# Designing a nanobody against a bacterial nucleotidyl transferase domain

The target is a bacterial polymerase nucleotidyl transferase domain-containing protein.

Target sequence: MVTVSDEILEKLKRFLGMVSASGLHVERAILFGSYAKGSGGTWSDIDIALVSKDFTGIGFYDRKRVNPFLIKVDSRIEPHPFRSEDFTEENPFVKEILKQGIEITRDI

Starting nanobody, numbered sequentially along the chain: QVQLQESGGGLVQPGGSLRLSCAASGDGFEPKREGWYRQSPGKQRELVATILDEDIRVHVYSVKGRFTISRENAKNAWYLQMNSLKPEDTGVYYCHAAFTTGSSSWGQGTQVTVSS

Folding the sequences together gives this model.
Amino acid sequence: MVTVSDEILEKLKRFLGMVSASGLHVERAILFGSYAKGSGGTWSDIDIALVSKDFTGIGFYDRKRVNPFLIKVDSRIEPHPFRSEDFTEENPFVKEILKQGIEITRDI
Amino acid sequence: QVQLQESGGGLVQPGGSLRLSCAASGDGFEPKREGWYRQSPGKQRELVATILDEDIRVHVYSVKGRFTISRENAKNAWYLQMNSLKPEDTGVYYCHAAFTTGSSSWGQGTQVTVSS
């Protein structure tokens, strides 16, 4: 078994593609949690940090912007939105995400 | 039947560089996803980098900015450029290809050892 399966990678590709197509500029996307560690099961969340200047910093509204897309891909996707200025290692949660995470980058 | 073969591994000092190559052989090689994984002693095989789309790459955070995955379609080959190597990067590196059929192929692995 590997830490990140092709199934998860395909789901992330679809989800992030829909988010981008909606006009939300995702600066960083980082898979973390059990699926990043290779310990995720059928009922485990697929935790993904999304960093954007377009987020408000109010979790209810920011998650609502992306929730329609997760339903179309996999309802286990758990988005964790961050404003760009809030995604710093001063936040212990962000520090843990960066320590274990798998970052998705666009090469342009 | 597609077979994958890694090359370019070896022993390097910390801060050094290596370039791993994966060559595919066999008819009809059209992968959906190319990647590199590594396995350190006592750990499961972990994703290092993969190509999600023409302009989208995935790297594990510990190698971001140091490793670069690339593909050369004309040669049925892809590469992992590894710079600023650390002892923590020591392990067996495997190339991997996933296909639209749901099947995948693995190379046999190449050892990378980073030691002073």

All structures and binding effects described here come from computation, not from experiment.

## CDR2 along the target's strand

Round 1 makes the substitution V58I in the binder's CDR2, and predicted affinity falls sharply. Val58 rests against Ile104, on a strand of the target, whereas the isoleucine variant yields no reliable model of the complex. Isoleucine keeps the branched, hydrophobic character of valine and adds only one carbon, so the space here may already be full. The starting sequence remains the working design.

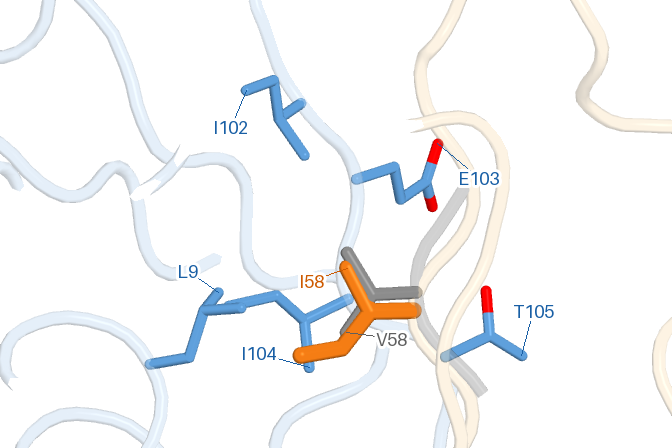
V58I beside target Leu9 and Ile102 to Thr105, with the old side chain in gray, the new one in orange and target residues in blue. Each close-up shows one of several predicted models, with close polar atoms joined by dashes; the text goes by what most predictions agree on, which may be fewer bonds.

Round 2 combines L52M+R57K and comes out far behind in the prediction. Binder Leu52 lies against Leu9 and Lys13 on a target helix, and its backbone hydrogen-bonds to Lys13. Binder Arg57 pairs backbone to backbone with target Thr105 and forms a salt bridge with Asp107. Both replacements look conservative, yet the variant cannot be placed with any certainty, and we cannot tell which is responsible. Both are dropped.

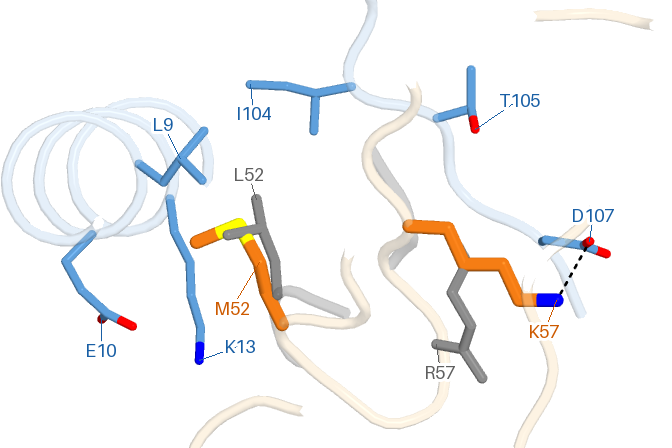
L52M+R57K with target Leu9, Glu10, Lys13, Ile104, Thr105 and Asp107.

## The acidic face of the helix

In round 3, R33K in CDR1 gives a much poorer predicted binder. Arg33 touches target Leu9 and forms salt bridges with Asp6 and Glu10, which sit a helical turn apart. Lysine retains the positive charge, but no dependable binding arrangement emerges. Charge alone is evidently insufficient in this model, and the shape of the side chain may matter more. Arg33 stays.

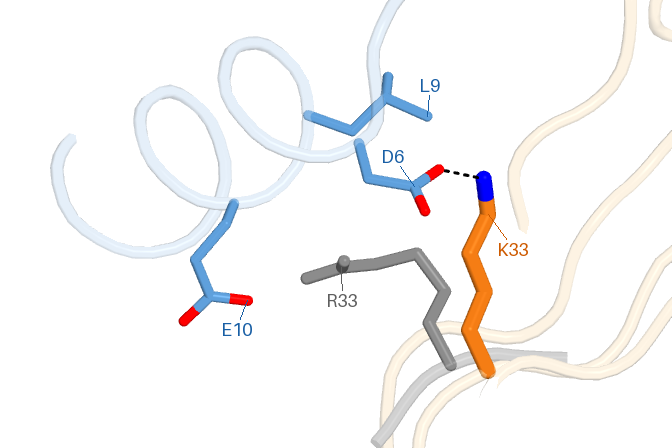
R33K with target Asp6, Leu9 and Glu10.

Round 4 tests A98V in CDR3, and predicted affinity is essentially unchanged. Valine touches target Asp6 just as alanine does, while elsewhere binder Tyr37 loses its hydrogen bond to the backbone of target Val4. The extra carbons seem to fit without finding a useful new partner, so the working design keeps alanine.

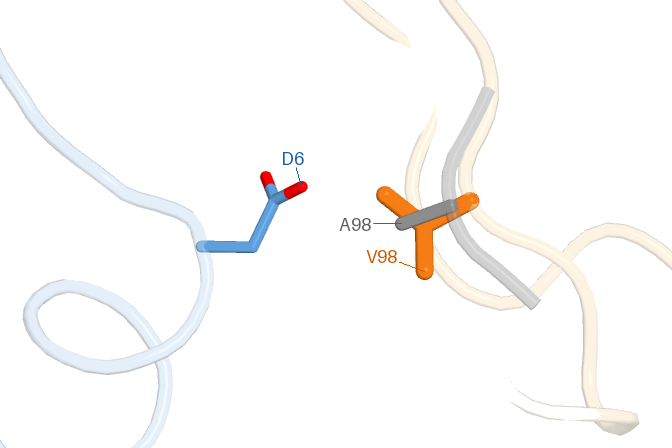
A98V next to target Asp6.

## CDR2 from position 53 to position 59

R57T, in round 5, is predicted to be very harmful. Threonine favors strands and could in principle keep the backbone pairing with target Thr105, but it is short and cannot reproduce arginine's salt bridge with Asp107. The model offers no trustworthy complex in which to check either point. The substitution is discarded.

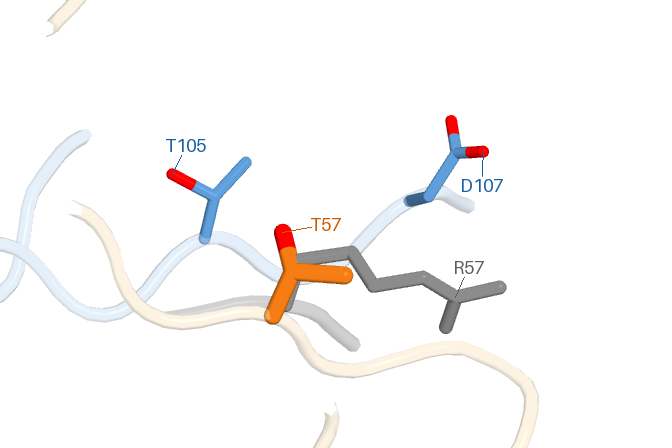
R57T with target Thr105 and Asp107.

Round 6 introduces D53Y, and predicted affinity decreases steeply. Binder Asp53 sits against target Lys13, placing a small acid near a positive charge. Tyrosine removes that acid and adds a bulky ring, and the binder's position becomes uncertain. Either lost charge complementarity or crowding could account for this. Asp53 is retained.

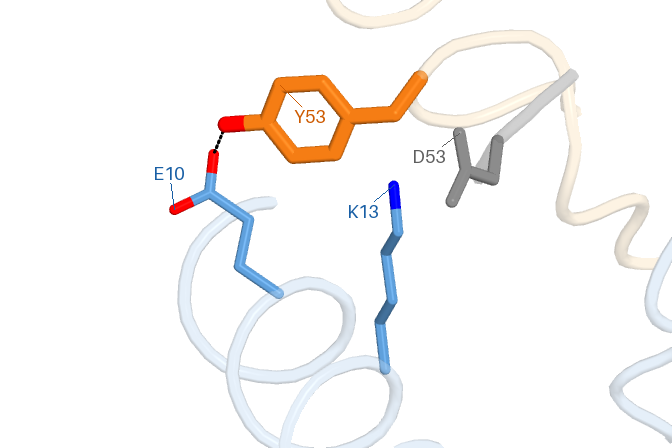
D53Y beside target Glu10 and Lys13.

With R57M in round 7, the variant lands far behind the working design in the prediction. Methionine has much of arginine's length, but neither its charge nor its flat end group, and no convincing complex is found. A long, flexible chain is apparently not enough beside target Thr105 and Asp107, and Arg57 stays in place.

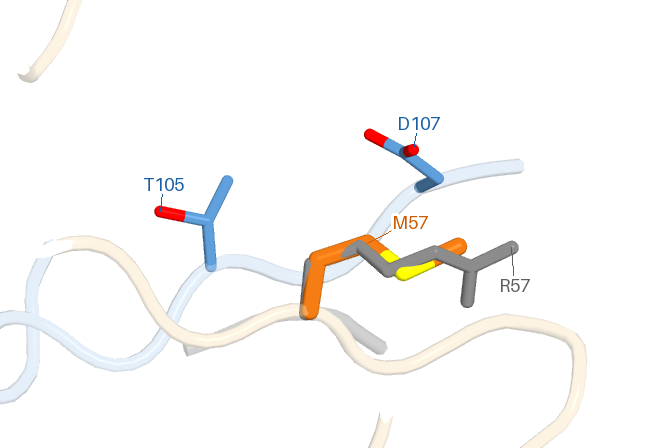
R57M with target Thr105 and Asp107.

Round 8 tries R57F, and predicted affinity rises. Phe57 keeps the backbone pairing with target Thr105 and leans on Asp107, giving up the salt bridge and a further hydrogen bond to Thr105. Elsewhere, binder Gln44 gains a hydrogen bond to the backbone of target Val2, and binder Val58 reaches target Leu9.

The salt bridge is therefore dispensable in the model. Arginine and phenylalanine both end in a flat group, which lysine, threonine and methionine lack, so a planar surface may be what suits this site. R57F enters the working design.

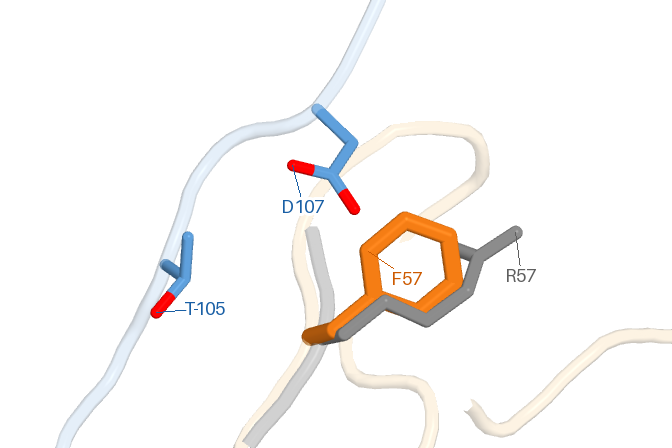
R57F with target Thr105 and Asp107.

Round 9 makes D53Q, which is a far poorer predicted binder. Glutamine is polar and less bulky than tyrosine, yet it too leaves the complex poorly defined. Both are neutral and longer than aspartate, which suggests that a short acid suits the spot beside target Lys13. The working design is unchanged.

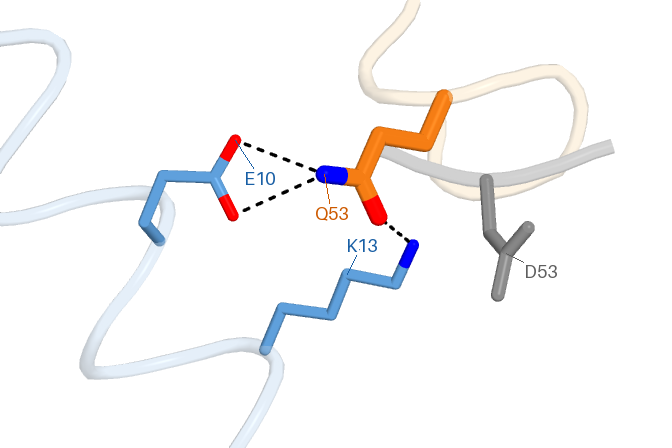
D53Q beside target Glu10 and Lys13.

H59K, in round 10, is predicted to be harmless but no real help. Position 59 pairs with target Glu103 through the backbone, and lysine preserves that pairing without adding a salt bridge. Binder Phe57 and Thr68 gain contact with target Ile108, while binder Asp55 loses its salt bridge to Arg106 and its backbone bond to Asp107. These gains and losses may roughly cancel. His59 is kept.

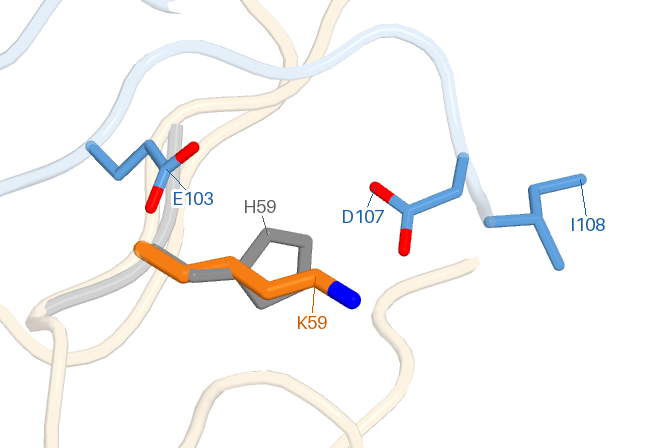
H59K with target Glu103, Asp107 and Ile108.

## CDR1 and CDR2 against the helix

Round 11 makes R33I, and predicted affinity increases greatly. Arg33's salt bridges to target Asp6 and Glu10 disappear, as does its contact with Leu9, and Ile33 simply nestles against the two acidic residues. The neighbors adjust: binder Lys32 moves its salt bridge from Asp6 to Glu10, and binder Asp53 forms one with target Lys13, although the backbone of Leu52 loses its hydrogen bond to that lysine.

A hydrophobic residue facing acids is surprising, but their side chains also offer carbon surface. One reading, consistent with the lysine result, is that a compact, less flexible residue fits better here and leaves its neighbors to pair the charges. R33I is carried forward.

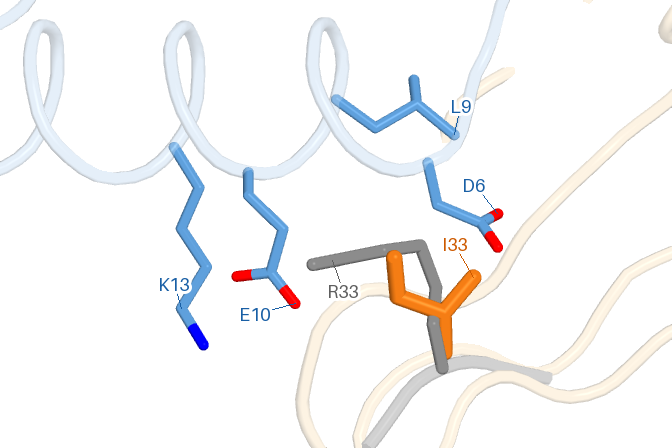
R33I with target Asp6, Leu9, Glu10 and Lys13.

In round 12, L52F is predicted to be strongly harmful. Leu52 fits against target Leu9 and Lys13, and with phenylalanine there the model cannot settle on a bound arrangement. The position stays hydrophobic, so the likelier problem is shape: a broad, rigid ring may not fit against the helix as leucine does. Leu52 remains.

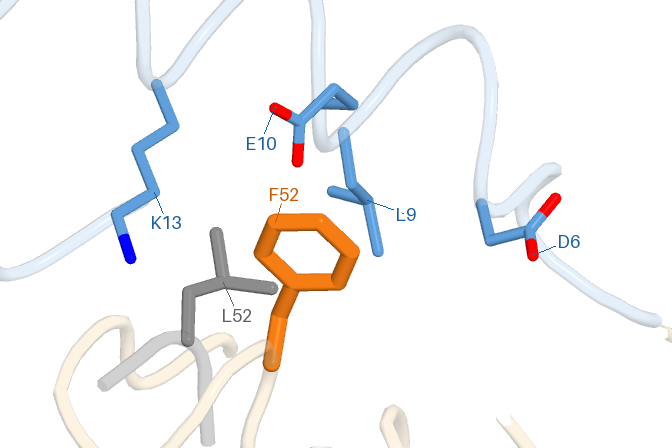
L52F with target Asp6, Leu9, Glu10 and Lys13.

Round 13 tests K32M, and predicted affinity drops a long way. Lys32 lies along target Glu10 and forms a salt bridge with it, whereas Met32 only grazes it. Binder Leu47 also trades contact with target Leu9 for Ile102. Methionine resembles lysine in length, so the missing charge is the probable cause. Adjacent positions can thus have quite different needs, and Lys32 is kept beside Ile33.

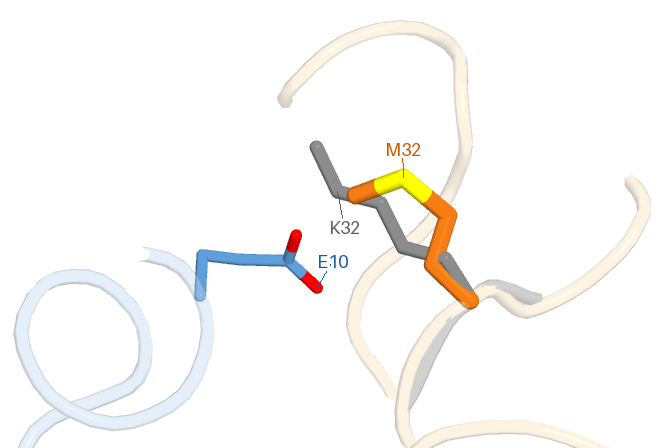
K32M next to target Glu10.

## CDR2 between helix and strand

The pair D53W+F57A, in round 14, comes out far behind in the prediction. Tryptophan removes the acid that pairs with target Lys13, and alanine removes the ring resting on target Asp107. No credible complex results. Either loss would agree with earlier rounds, but their effects cannot be separated here, and neither substitution is adopted.

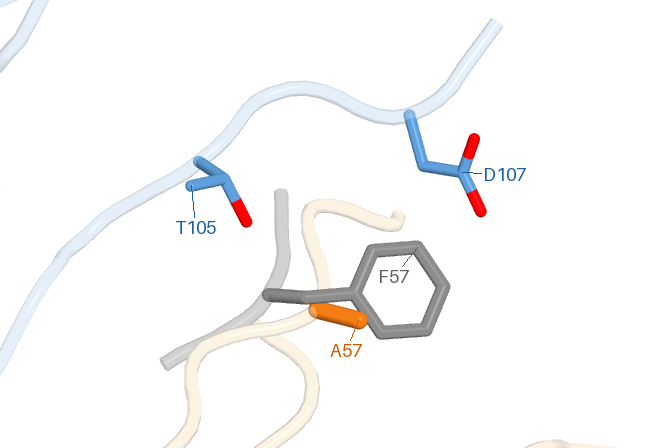
F57A near target Thr105 and Asp107, with the variant superimposed on the earlier design's pose.

Round 15 joins D53N+H59N and produces a much poorer predicted binder. Asn53 still touches target Lys13 but forms no salt bridge. Asn59 loses the backbone pairing with target Glu103 and merely brushes Ile102. Binder Gln44 also lets go of target Val2, and binder Asp55 loses its backbone bond to Asp107.

Asparagine is nearly the size of aspartate, so charge may well matter at position 53, though the disturbed strand pairing could equally explain the result. Both substitutions are set aside.

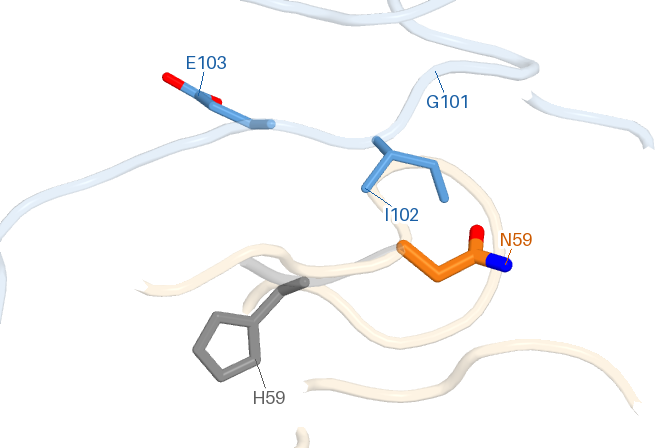
H59N with target Gly101, Ile102 and Glu103.

For D53P+A98I in round 16, predicted affinity falls heavily. Proline removes the salt bridge to target Lys13 and constrains the CDR2 backbone, while isoleucine adds bulk against target Asp6. The binding geometry is left unresolved. Since valine is tolerated at 98 and other replacements at 53 fare badly, proline is the stronger suspect, but this pair cannot prove it. Neither is kept.

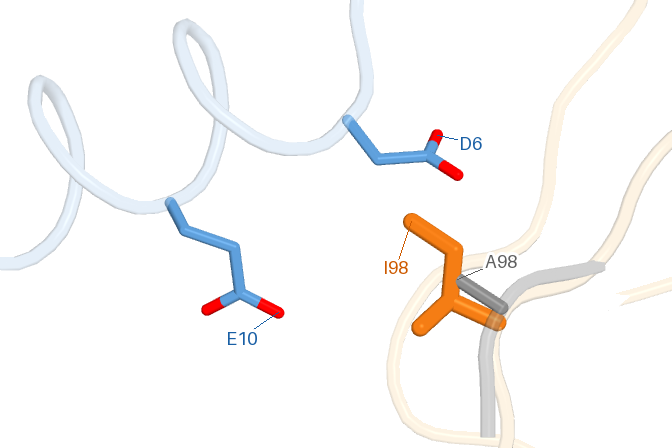
A98I near target Asp6 and Glu10, with the variant superimposed on the earlier design's pose.

Round 17 makes I56L+V58A and comes out ahead in the prediction. Ile56 only skims target Ile104, Thr105 and Arg106, whereas Leu56 sits firmly against Lys13, Ile104 and Arg106, linking the helix to the strand. Ala58 has only light contact with Leu9 and Ile104, where valine made full contact. Binder Leu52 regains its backbone hydrogen bond to Lys13, Phe57 reaches target Arg106 and Leu47 reaches target Ile102, while Gln44 loses its hold on target Met1 and Val2.

A smaller residue at 58 may make room for Leu56 to settle in, which would agree with the poor showing of V58I. Neither substitution is tested alone, so the credit belongs to the pair, and both are kept.

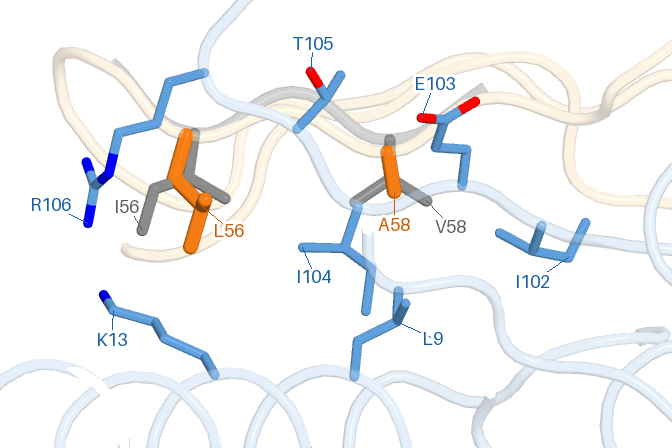
I56L+V58A with target Leu9, Lys13 and Ile102 to Arg106.

## The interface as a whole

The best design carries R33I+I56L+R57F+V58A. It is a far better predicted binder than the starting nanobody, and its interface is modelled with confidence.

Final sequence: QVQLQESGGGLVQPGGSLRLSCAASGDGFEPKIEGWYRQSPGKQRELVATILDEDLFAHVYSVKGRFTISRENAKNAWYLQMNSLKPEDTGVYYCHAAFTTGSSSWGQGTQVTVSS

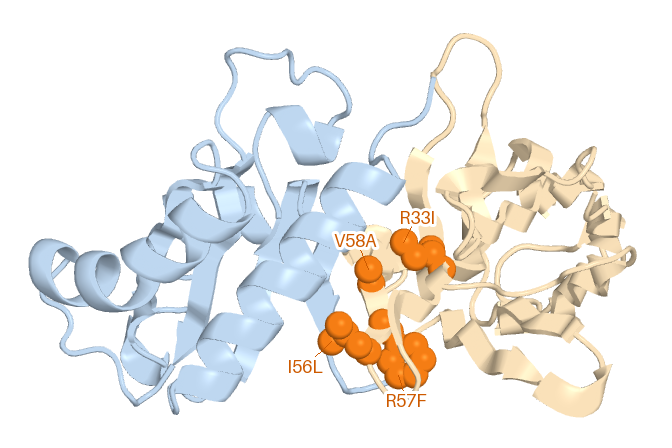
The whole final complex, with the target in pale blue, the binder in pale orange and the side chains that differ from the start as orange spheres.

Along the target's strand, the predictions favor preserving the backbone pairing of binder Phe57, His59 and Tyr61 with Thr105, Glu103 and Gly101. They prefer a flat aromatic side chain at 57, and leucine at 56 together with a small alanine at 58. Lysine is tolerated at 59.

On the helix, they favor a positive Lys32 facing target Glu10, a short, negative Asp53 facing Lys13, a compact hydrophobic Ile33 against Asp6 and Glu10, and Leu52 against Leu9. Alanine or valine serves at 98.

The binder's framework also contributes, with Tyr37, Gln44 to Leu47 and Trp106 holding the target's N-terminal residues. Binder Asp55 and Lys64 form salt bridges with target Arg106 and Glu103. None of these positions is varied, so their preferences remain unknown.

The predictions argue against removing the charge at 32 or 53, adding bulk at 52 or 58, and placing lysine at 33 or threonine or methionine at 57. Above all, they favor checking how each side chain fits, since a salt bridge can be expendable at one position and valuable at the next.